# Nanobody designs against an Anoxybacillus inhibitor of the KinA sporulation pathway

Target (a predicted exonuclease, possibly just one domain): MVQLTNAQFEMVQQYAALLDTIEEGFEYIEESFMNYERTQGDEILADIFEAFSRINQTNVQLSHLFAEEQEIVKHLQLFAGVLEEAFKLDGKLDDANFKQQVIQQQLSPAFQAWKLSIQQALKKYMEQ

Starting nanobody: EVQLVESGGGLVQAGGSLRLSCVASGITIEFLSMAWYRQPPGNERDWVATIALKLRLYADSVKGRFTVSRDNAKNTLYLQMNSLEPEDTATYYCWDRINKIWGQGTLVTVSS

Backbone model:
């Protein structure tokens, strides 16, 4: 079991909390497809994509930290599947029906499944 | 220990603006998911806004009027409140999701 410094423990906690906030962001976006008064969906999506870049950078740091934890490294690497779903929207954000379909049926479910898997893999390192 | 200290509340006329601050100590807020809540007199605490990195989420009642932001160098969370209305009257709290810590709150009173 890897021994974490206080700073490393804080980083893992913050990483997990960021994933929860991204999930809340996807919930807002999905509700915005049905509620015209919710007009922030595109801005939130752009912010989520920036958060994905930070997650990707943090995943490299976590892979080094947990190099001996094969299950954790495996799930960190699986974030690439979430990015593949996100890339389907590259250059196509003006197509509202396609954007809605990809987000609702592919991107959001992929993120949620990955989030649950990595948070479960990190569970023993998030409890003190 | 982690502490959150809010400031910037006060009395303001309807249509006015205030900026609230929440200074964190004992934790670095850069990567942290943090939120603002408010508690109107005699009511429950209501969610106002959340920030994580650049991701910002707002309650429908404050959308377009309030802006959450963060200054990582000062380890400070901000809430810019514009176009204030009497129904915005409340004690405002910042919230740390990880440590489940509230600040002491800062009172905002919006008069008509």
């Amino acid at each position: 079991m890897v021994q974490l410094t206080n700073a490393q423990f804080e980083m893992v906690q913050q990483y997990a909390a960021l994933l929860d906030t991204i999930e809340e962001g996807f919930e807002y976006i999905e509700e915005s497809f049905m509620n015209y008064e919710r007009t922030q969906g595109d801005e939130i999506l752009a912010d989520i994509f920036e958060a994905f870049s930070r997650i990707n950078q943090t995943n490299v740091q976590l892979s080094h930290l947990f190099a001996e934890e094969q299950e954790i490294v495996k799930h960190l690497q699986l974030f690439a599947g979430v990015l593949e779903e996100a890339f389907k929207l590259d250059g196509k954000l003006d197509d509202a029906n396609f954007k809605q379909q990809v987000i609702q049926q592919q991107l959001s479910p992929a993120f949620q499944a990955w989030k649950l898997s990595i948070q479960q893999a990190l569970k023993k390192y998030m409890e003190q | 220990e982690v502490q959150l200290v809010e400031s910037g509340g006060g009395l303001v006329q309807a249509g006015g603006s205030l900026r609230l601050s929440c200074v964190a100590s004992g934790i670095t807020i850069e990567f942290l998911s943090m939120a603002w809540y408010r508690q109107p007199p005699g009511n429950e605490r209501d969610w106002v806004a959340t920030i994580a990195l650049k991701l910002r989420l707002y309650a429908d009642s404050v959308k377009g009027r309030f802006t959450v932001s963060r200054d990582n160098a000062k380890n400070t969370l901000y809430l810019q409140m514009n176009s204030l209305e009497p129904e915005d009257t409340a004690t405002y709290y910042c919230w740390d999701r990880i440590n489940k810590i509230w600040g002491q709150g800062t009172l905002v009173t919006v008069s008509s």

The site lay on helical stretches spanning target E10–G25 and I44–R54, plus a loop containing E37, R38 and Q40. Both chains are numbered sequentially, without an antibody numbering scheme. All structures and binding effects were computed, and none was tested experimentally. Each design was built on the running best, and its substitutions were carried forward only if it took over that role.

## Y58F and R97E

Y58F removed a hydroxyl in CDR2, and R97E reversed a charge in CDR3. The starting nanobody could not be placed reliably, so neither old residue had known contacts. Modeling suggested that the binder lost affinity. Its placement stayed uncertain, leaving no contacts to explain the loss.

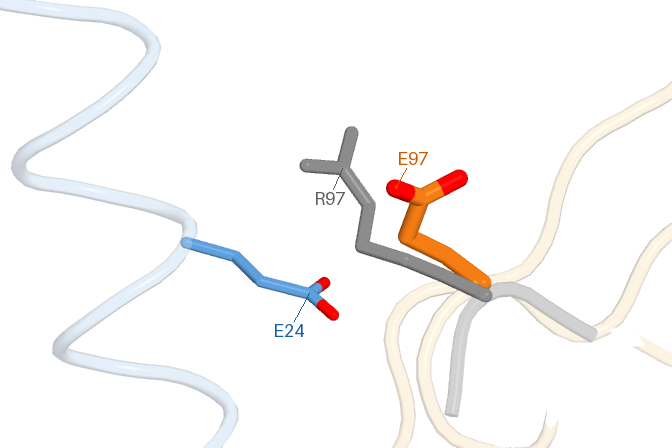
R97E near target E24, with the old binder laid onto the new pose (old side chain gray, new orange, target residues blue). Dashes in these pictures mark polar contacts in a single prediction; the text goes by what most predictions agree on, which may be fewer bonds.

## T28S and S33V

Both substitutions fell in CDR1, again at residues without known contacts. Adding them was expected to make binding tighter, and this design became the running best. The binder now had a defined position, with V33 against target A17 and S28 making no consistent contact. Valine plausibly suited the small nonpolar alanine better than serine, although neither substitution was tried alone.

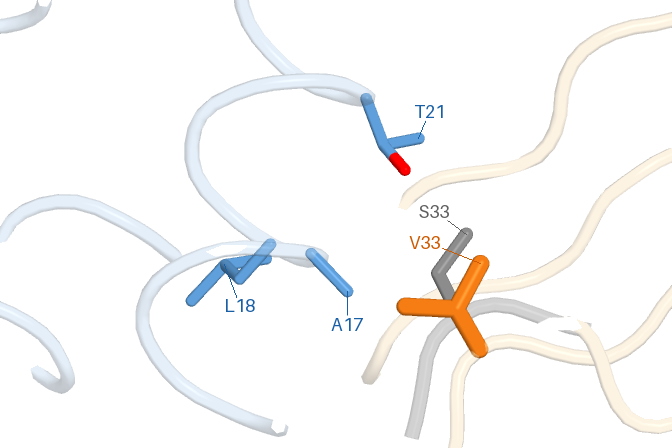
S33V with target A17, L18 and T21.

## A52G, K54R and R97K

In CDR2, A52 rested on target T21, and K54 lay against target E50 in a salt bridge. R97 formed another salt bridge with target E24. The prediction was much weaker binding than the running best. No reliable placement emerged. Both charges were preserved, so side-chain shape or the lost alanine methyl may have mattered.

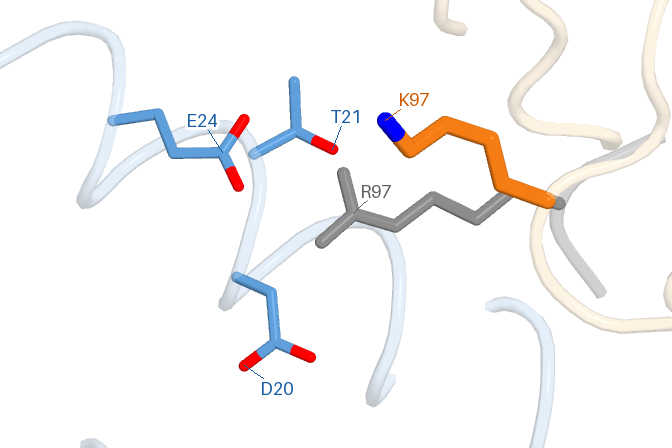
R97K with target D20, T21 and E24, overlaid on the earlier pose.

## K54R and L55G

K54 paired with target E50, while L55 in CDR2 nestled against target T21, I22 and D47. In the model, these substitutions strongly disfavored complex formation. The binder's position became uncertain. Glycine probably left a nonpolar hollow empty and loosened the loop, though arginine may have contributed.

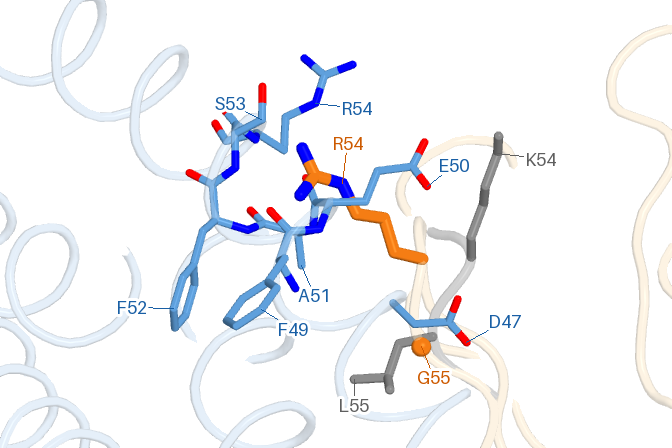
L55G and K54R near target D47, E50, A51 and R54, overlaid on the earlier pose.

## V33A and L57R

V33 touched target A17, and L57 in CDR2 lay across target E24, G25 and I44. Modeling suggested a large loss of affinity. The complex was no longer well defined. Alanine offered less nonpolar surface, and arginine may have fitted poorly against glycine and isoleucine despite the nearby glutamate.

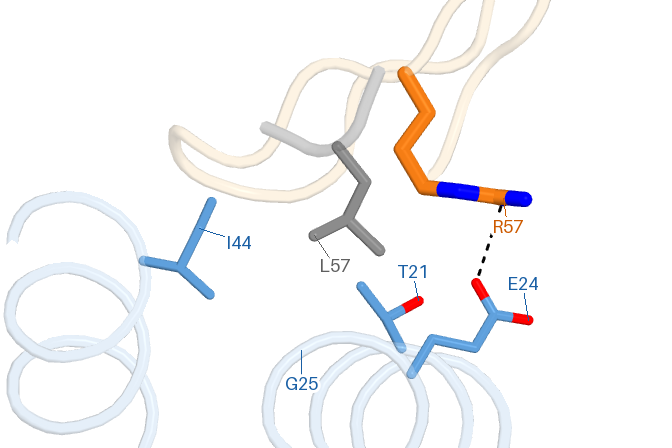
L57R with target T21, E24, G25 and I44.

## L32N and Y58Q

L32 in CDR1 grazed target Q14, and Y58 grazed target Q40. Adding the two amides was expected to tighten binding, making this the running best. N32 still only brushed Q14, but Q58 settled against Q40. Binder L53 gained contact with target A51 and binder L55 with target I48, while binder R56 formed a salt bridge with target E43. The benefit may have come from CDR2 seating more closely overall.

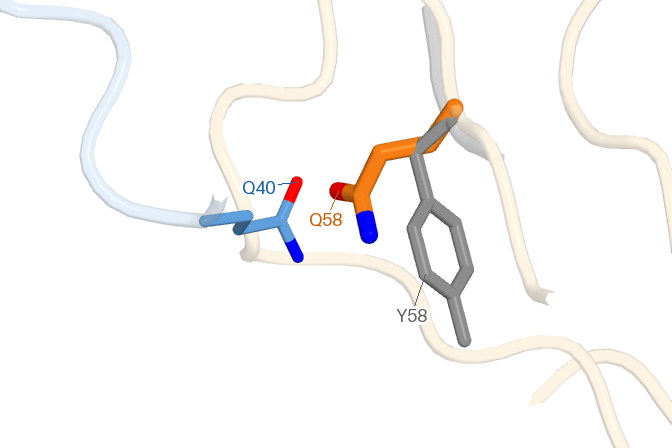
Y58Q with target Q40.

## N32I and K54N

N32 lightly touched target Q14, and K54 held its salt bridge to target E50. Predicted binding weakened relative to the running best. I32 pressed more closely on Q14, and N54 stayed against E50 through a hydrogen bond. Losing the charge pair or putting a nonpolar residue beside glutamine could have been responsible, but the contacts did not settle which.

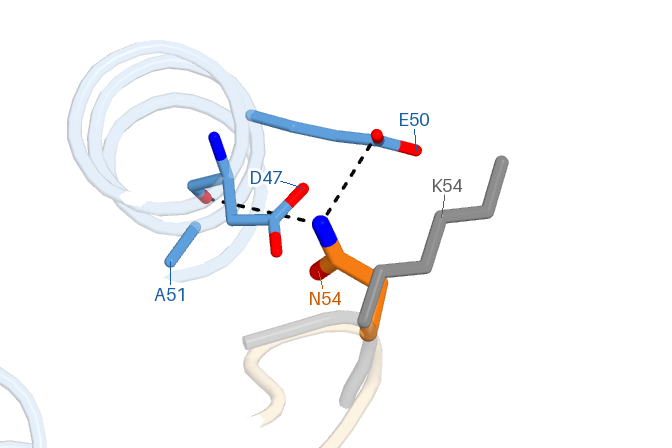
K54N with target D47, E50 and A51.

## F31L and L55V

F31 in CDR1 lay on target R54, and L55 reached target T21, I22, D47 and I48. The computed result was that these substitutions likely disfavored complex formation. L31 touched target Q14 instead. V55 kept D47 and I48 but lost T21 and I22, and binder R56 gained a backbone hydrogen bond with D47. Valine seemed too short to span both helices.

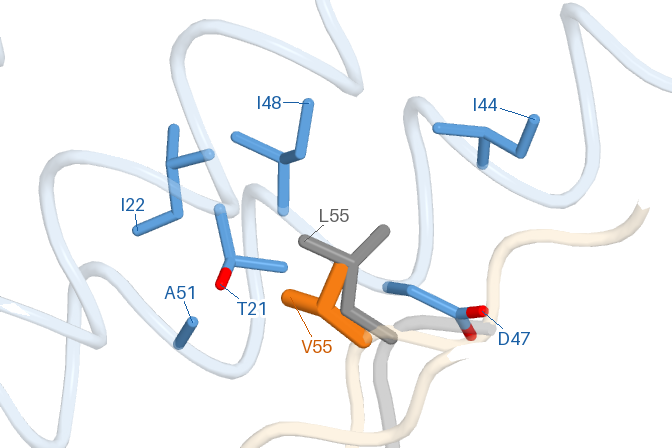
L55V with target T21, I22, D47 and I48.

## I27V, K54N and Q58Y

I27 in CDR1 skimmed target E10, K54 paired with target E50, and Q58 rested on target Q40. Modeling suggested that the binder gained affinity, and all three were carried forward.

V27 and Y58 touched their partners only lightly, while N54 hydrogen-bonded to E50. Binder F31 moved from target R54 to Q14, and binder K63 met Q40. Binder L53 and L55 lost target A51 and I48, respectively. These contacts did not explain the gain, but the E50 salt bridge was evidently dispensable.

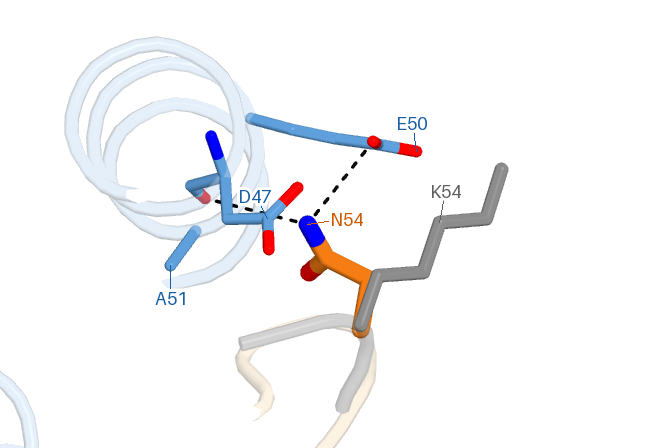
K54N with target D47, E50 and A51.

## F31I and L55P

F31 touched target Q14, and L55 sat against target T21, I22 and D47. Adding these substitutions was expected to make binding far weaker. The model could not settle on a placement. Proline lacked leucine's reach and may have distorted CDR2, while isoleucine removed an aromatic face from CDR1.

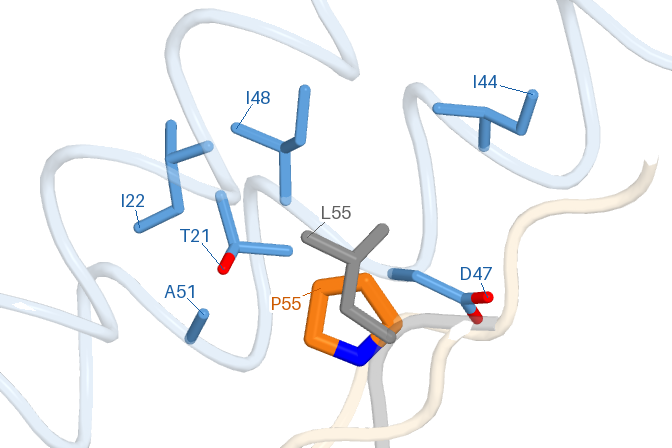
L55P with target T21, I22, D47 and I48, overlaid on the earlier pose.

## Y58Q and I98T

Y58 brushed target Q40, and I98 in CDR3 covered target Q13, Q14 and A17. Predicted binding improved, and this design became the running best.

Q58 touched Q40 only lightly, and T98 kept the two glutamines but left A17. Binder N32 gained a hydrogen bond to Q14, and binder F31 and L53 regained target R54 and A51, respectively. Binder N54 no longer lay against target E50, nor binder K63 against Q40. The smaller, polar threonine may have suited the glutamines, but it shared the credit with Y58Q.

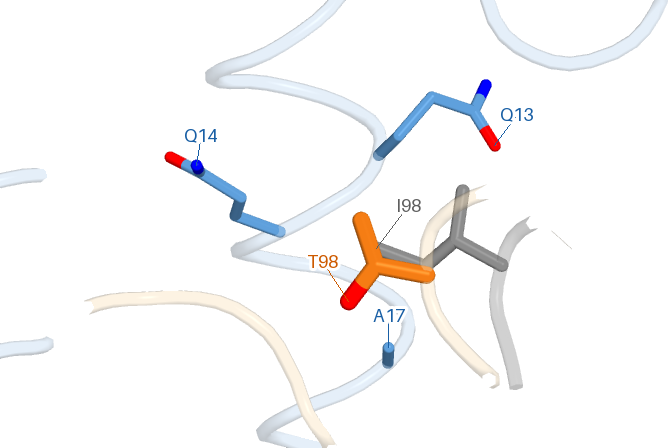
I98T with target Q13, Q14 and A17.

## F31H, L53R and R97Y

F31 contacted target Q14 and R54, L53 in CDR2 contacted target L18, A51 and R54, and R97 paired with target E24. In the model, the substitutions strongly disfavored complex formation. No dependable arrangement remained. The new arginine probably brought charge into a largely nonpolar patch beside a target arginine, and tyrosine could not preserve the salt bridge.

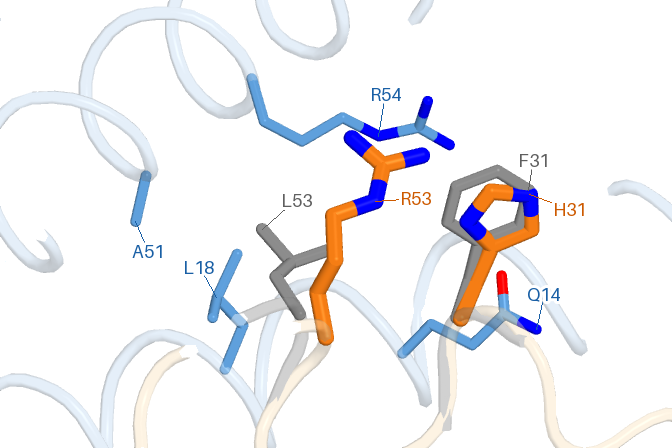
L53R and F31H with target Q14, L18, A51 and R54, overlaid on the earlier pose.

## L55N and R97N

L55 was surrounded by target T21, I22, I44, D47 and I48, and R97 paired with target E24. Modeling suggested a steep loss of affinity. The binder could not be placed reliably. Asparagine was presumably too polar among the isoleucines at position 55, and too short and uncharged at 97.

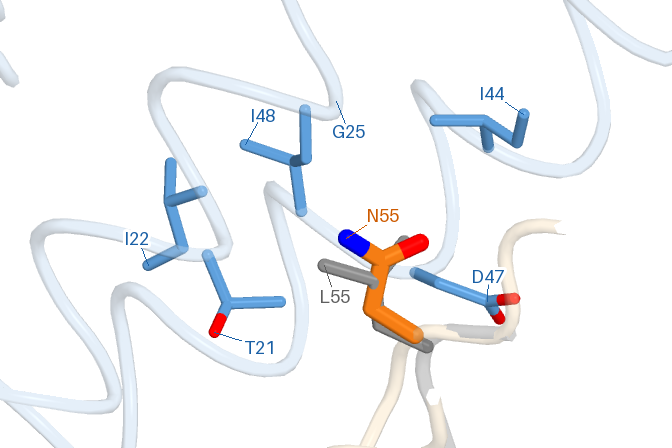
L55N with target I22, I44 and I48, overlaid on the earlier pose.

## V33S and R97I

V33 rested on target A17 and T21, and R97 paired with target E24. Adding these substitutions was expected to weaken binding greatly. S33 only skimmed target A17, L18 and T21, while I97 grazed A17. Losing both a snug nonpolar contact and the salt bridge probably explained the drop.

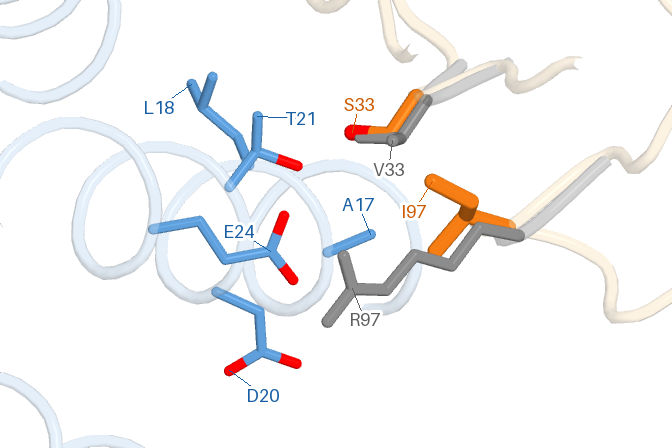
V33S and R97I with target A17, L18, T21 and E24.

## V33Y and T98I

V33 touched target A17 and T21, and T98 touched target Q13 and Q14. Predicted binding fell far below the running best. The placement became uncertain. Earlier well-defined complexes had accommodated I98, so the likelier cause was tyrosine crowding the helix.

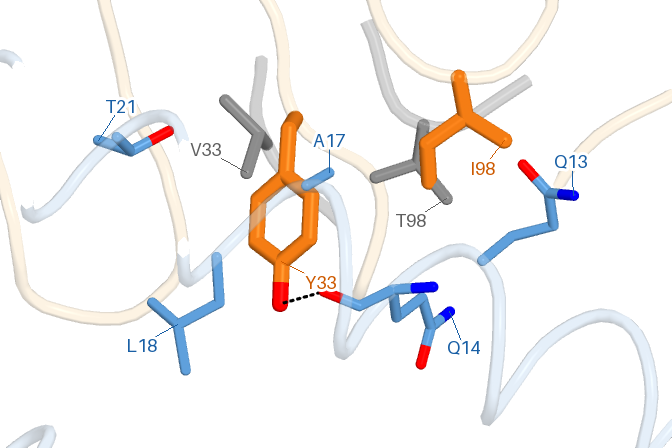
V33Y and T98I with target Q13, Q14, A17 and T21, overlaid on the earlier pose.

## T50S and L55F

T50 in CDR2 grazed target T21, while L55 filled the space among target T21, I22, I44, D47 and I48. The computed result was that complex formation was strongly disfavored. No clear binding position emerged. Given T50's marginal contact, phenylalanine's bulky, rigid ring was the more plausible cause.

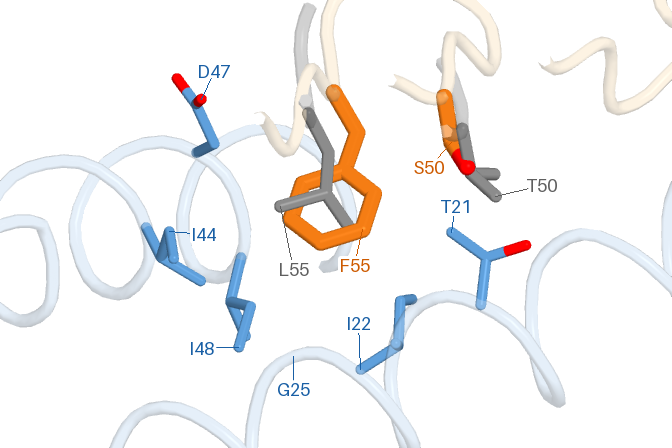
L55F and T50S with target T21, I22, I44 and I48, overlaid on the earlier pose.

## The best design and what the target favored

The best design carried I27V, T28S, L32N, S33V, K54N, Y58Q and I98T. It had a confidently modeled interface and far better predicted binding than the start.

Final nanobody: EVQLVESGGGLVQAGGSLRLSCVASGVSIEFNVMAWYRQPPGNERDWVATIALNLRLQADSVKGRFTVSRDNAKNTLYLQMNSLEPEDTATYYCWDRTNKIWGQGTLVTVSS

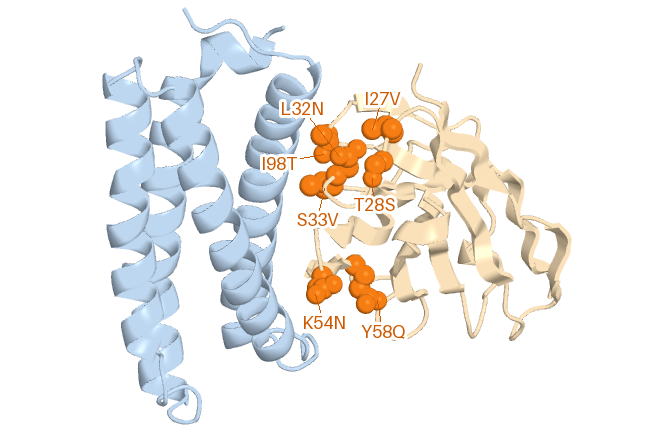
The final complex, with the target pale blue, the binder pale orange and side chains differing from the start as orange spheres.

The predictions favored a core of medium and small nonpolar side chains. Binder L55 sat among target T21, I22, I44, D47 and I48, flanked by binder L53 on target L18, A51 and R54, and binder L57 on target E24, G25 and I44. Binder V33 covered target A17 and T21, with binder A52 also on T21.

Around this core, they favored binder R97 paired with target E24, binder F31 against target Q14 and R54, and small polar residues at binder 32 and 98 facing the target's Q13–Q14 patch. In the framework, binder D60 formed a salt bridge with target R38 and binder K63 touched target E37, though neither was varied.

Because substitutions always came in groups, individual preferences remained inferences. The predictions argued against shrinking or enlarging binder V33 or L55, making either polar, putting arginine at binder 53, 54 or 57, and replacing binder F31 or R97, the latter even with lysine.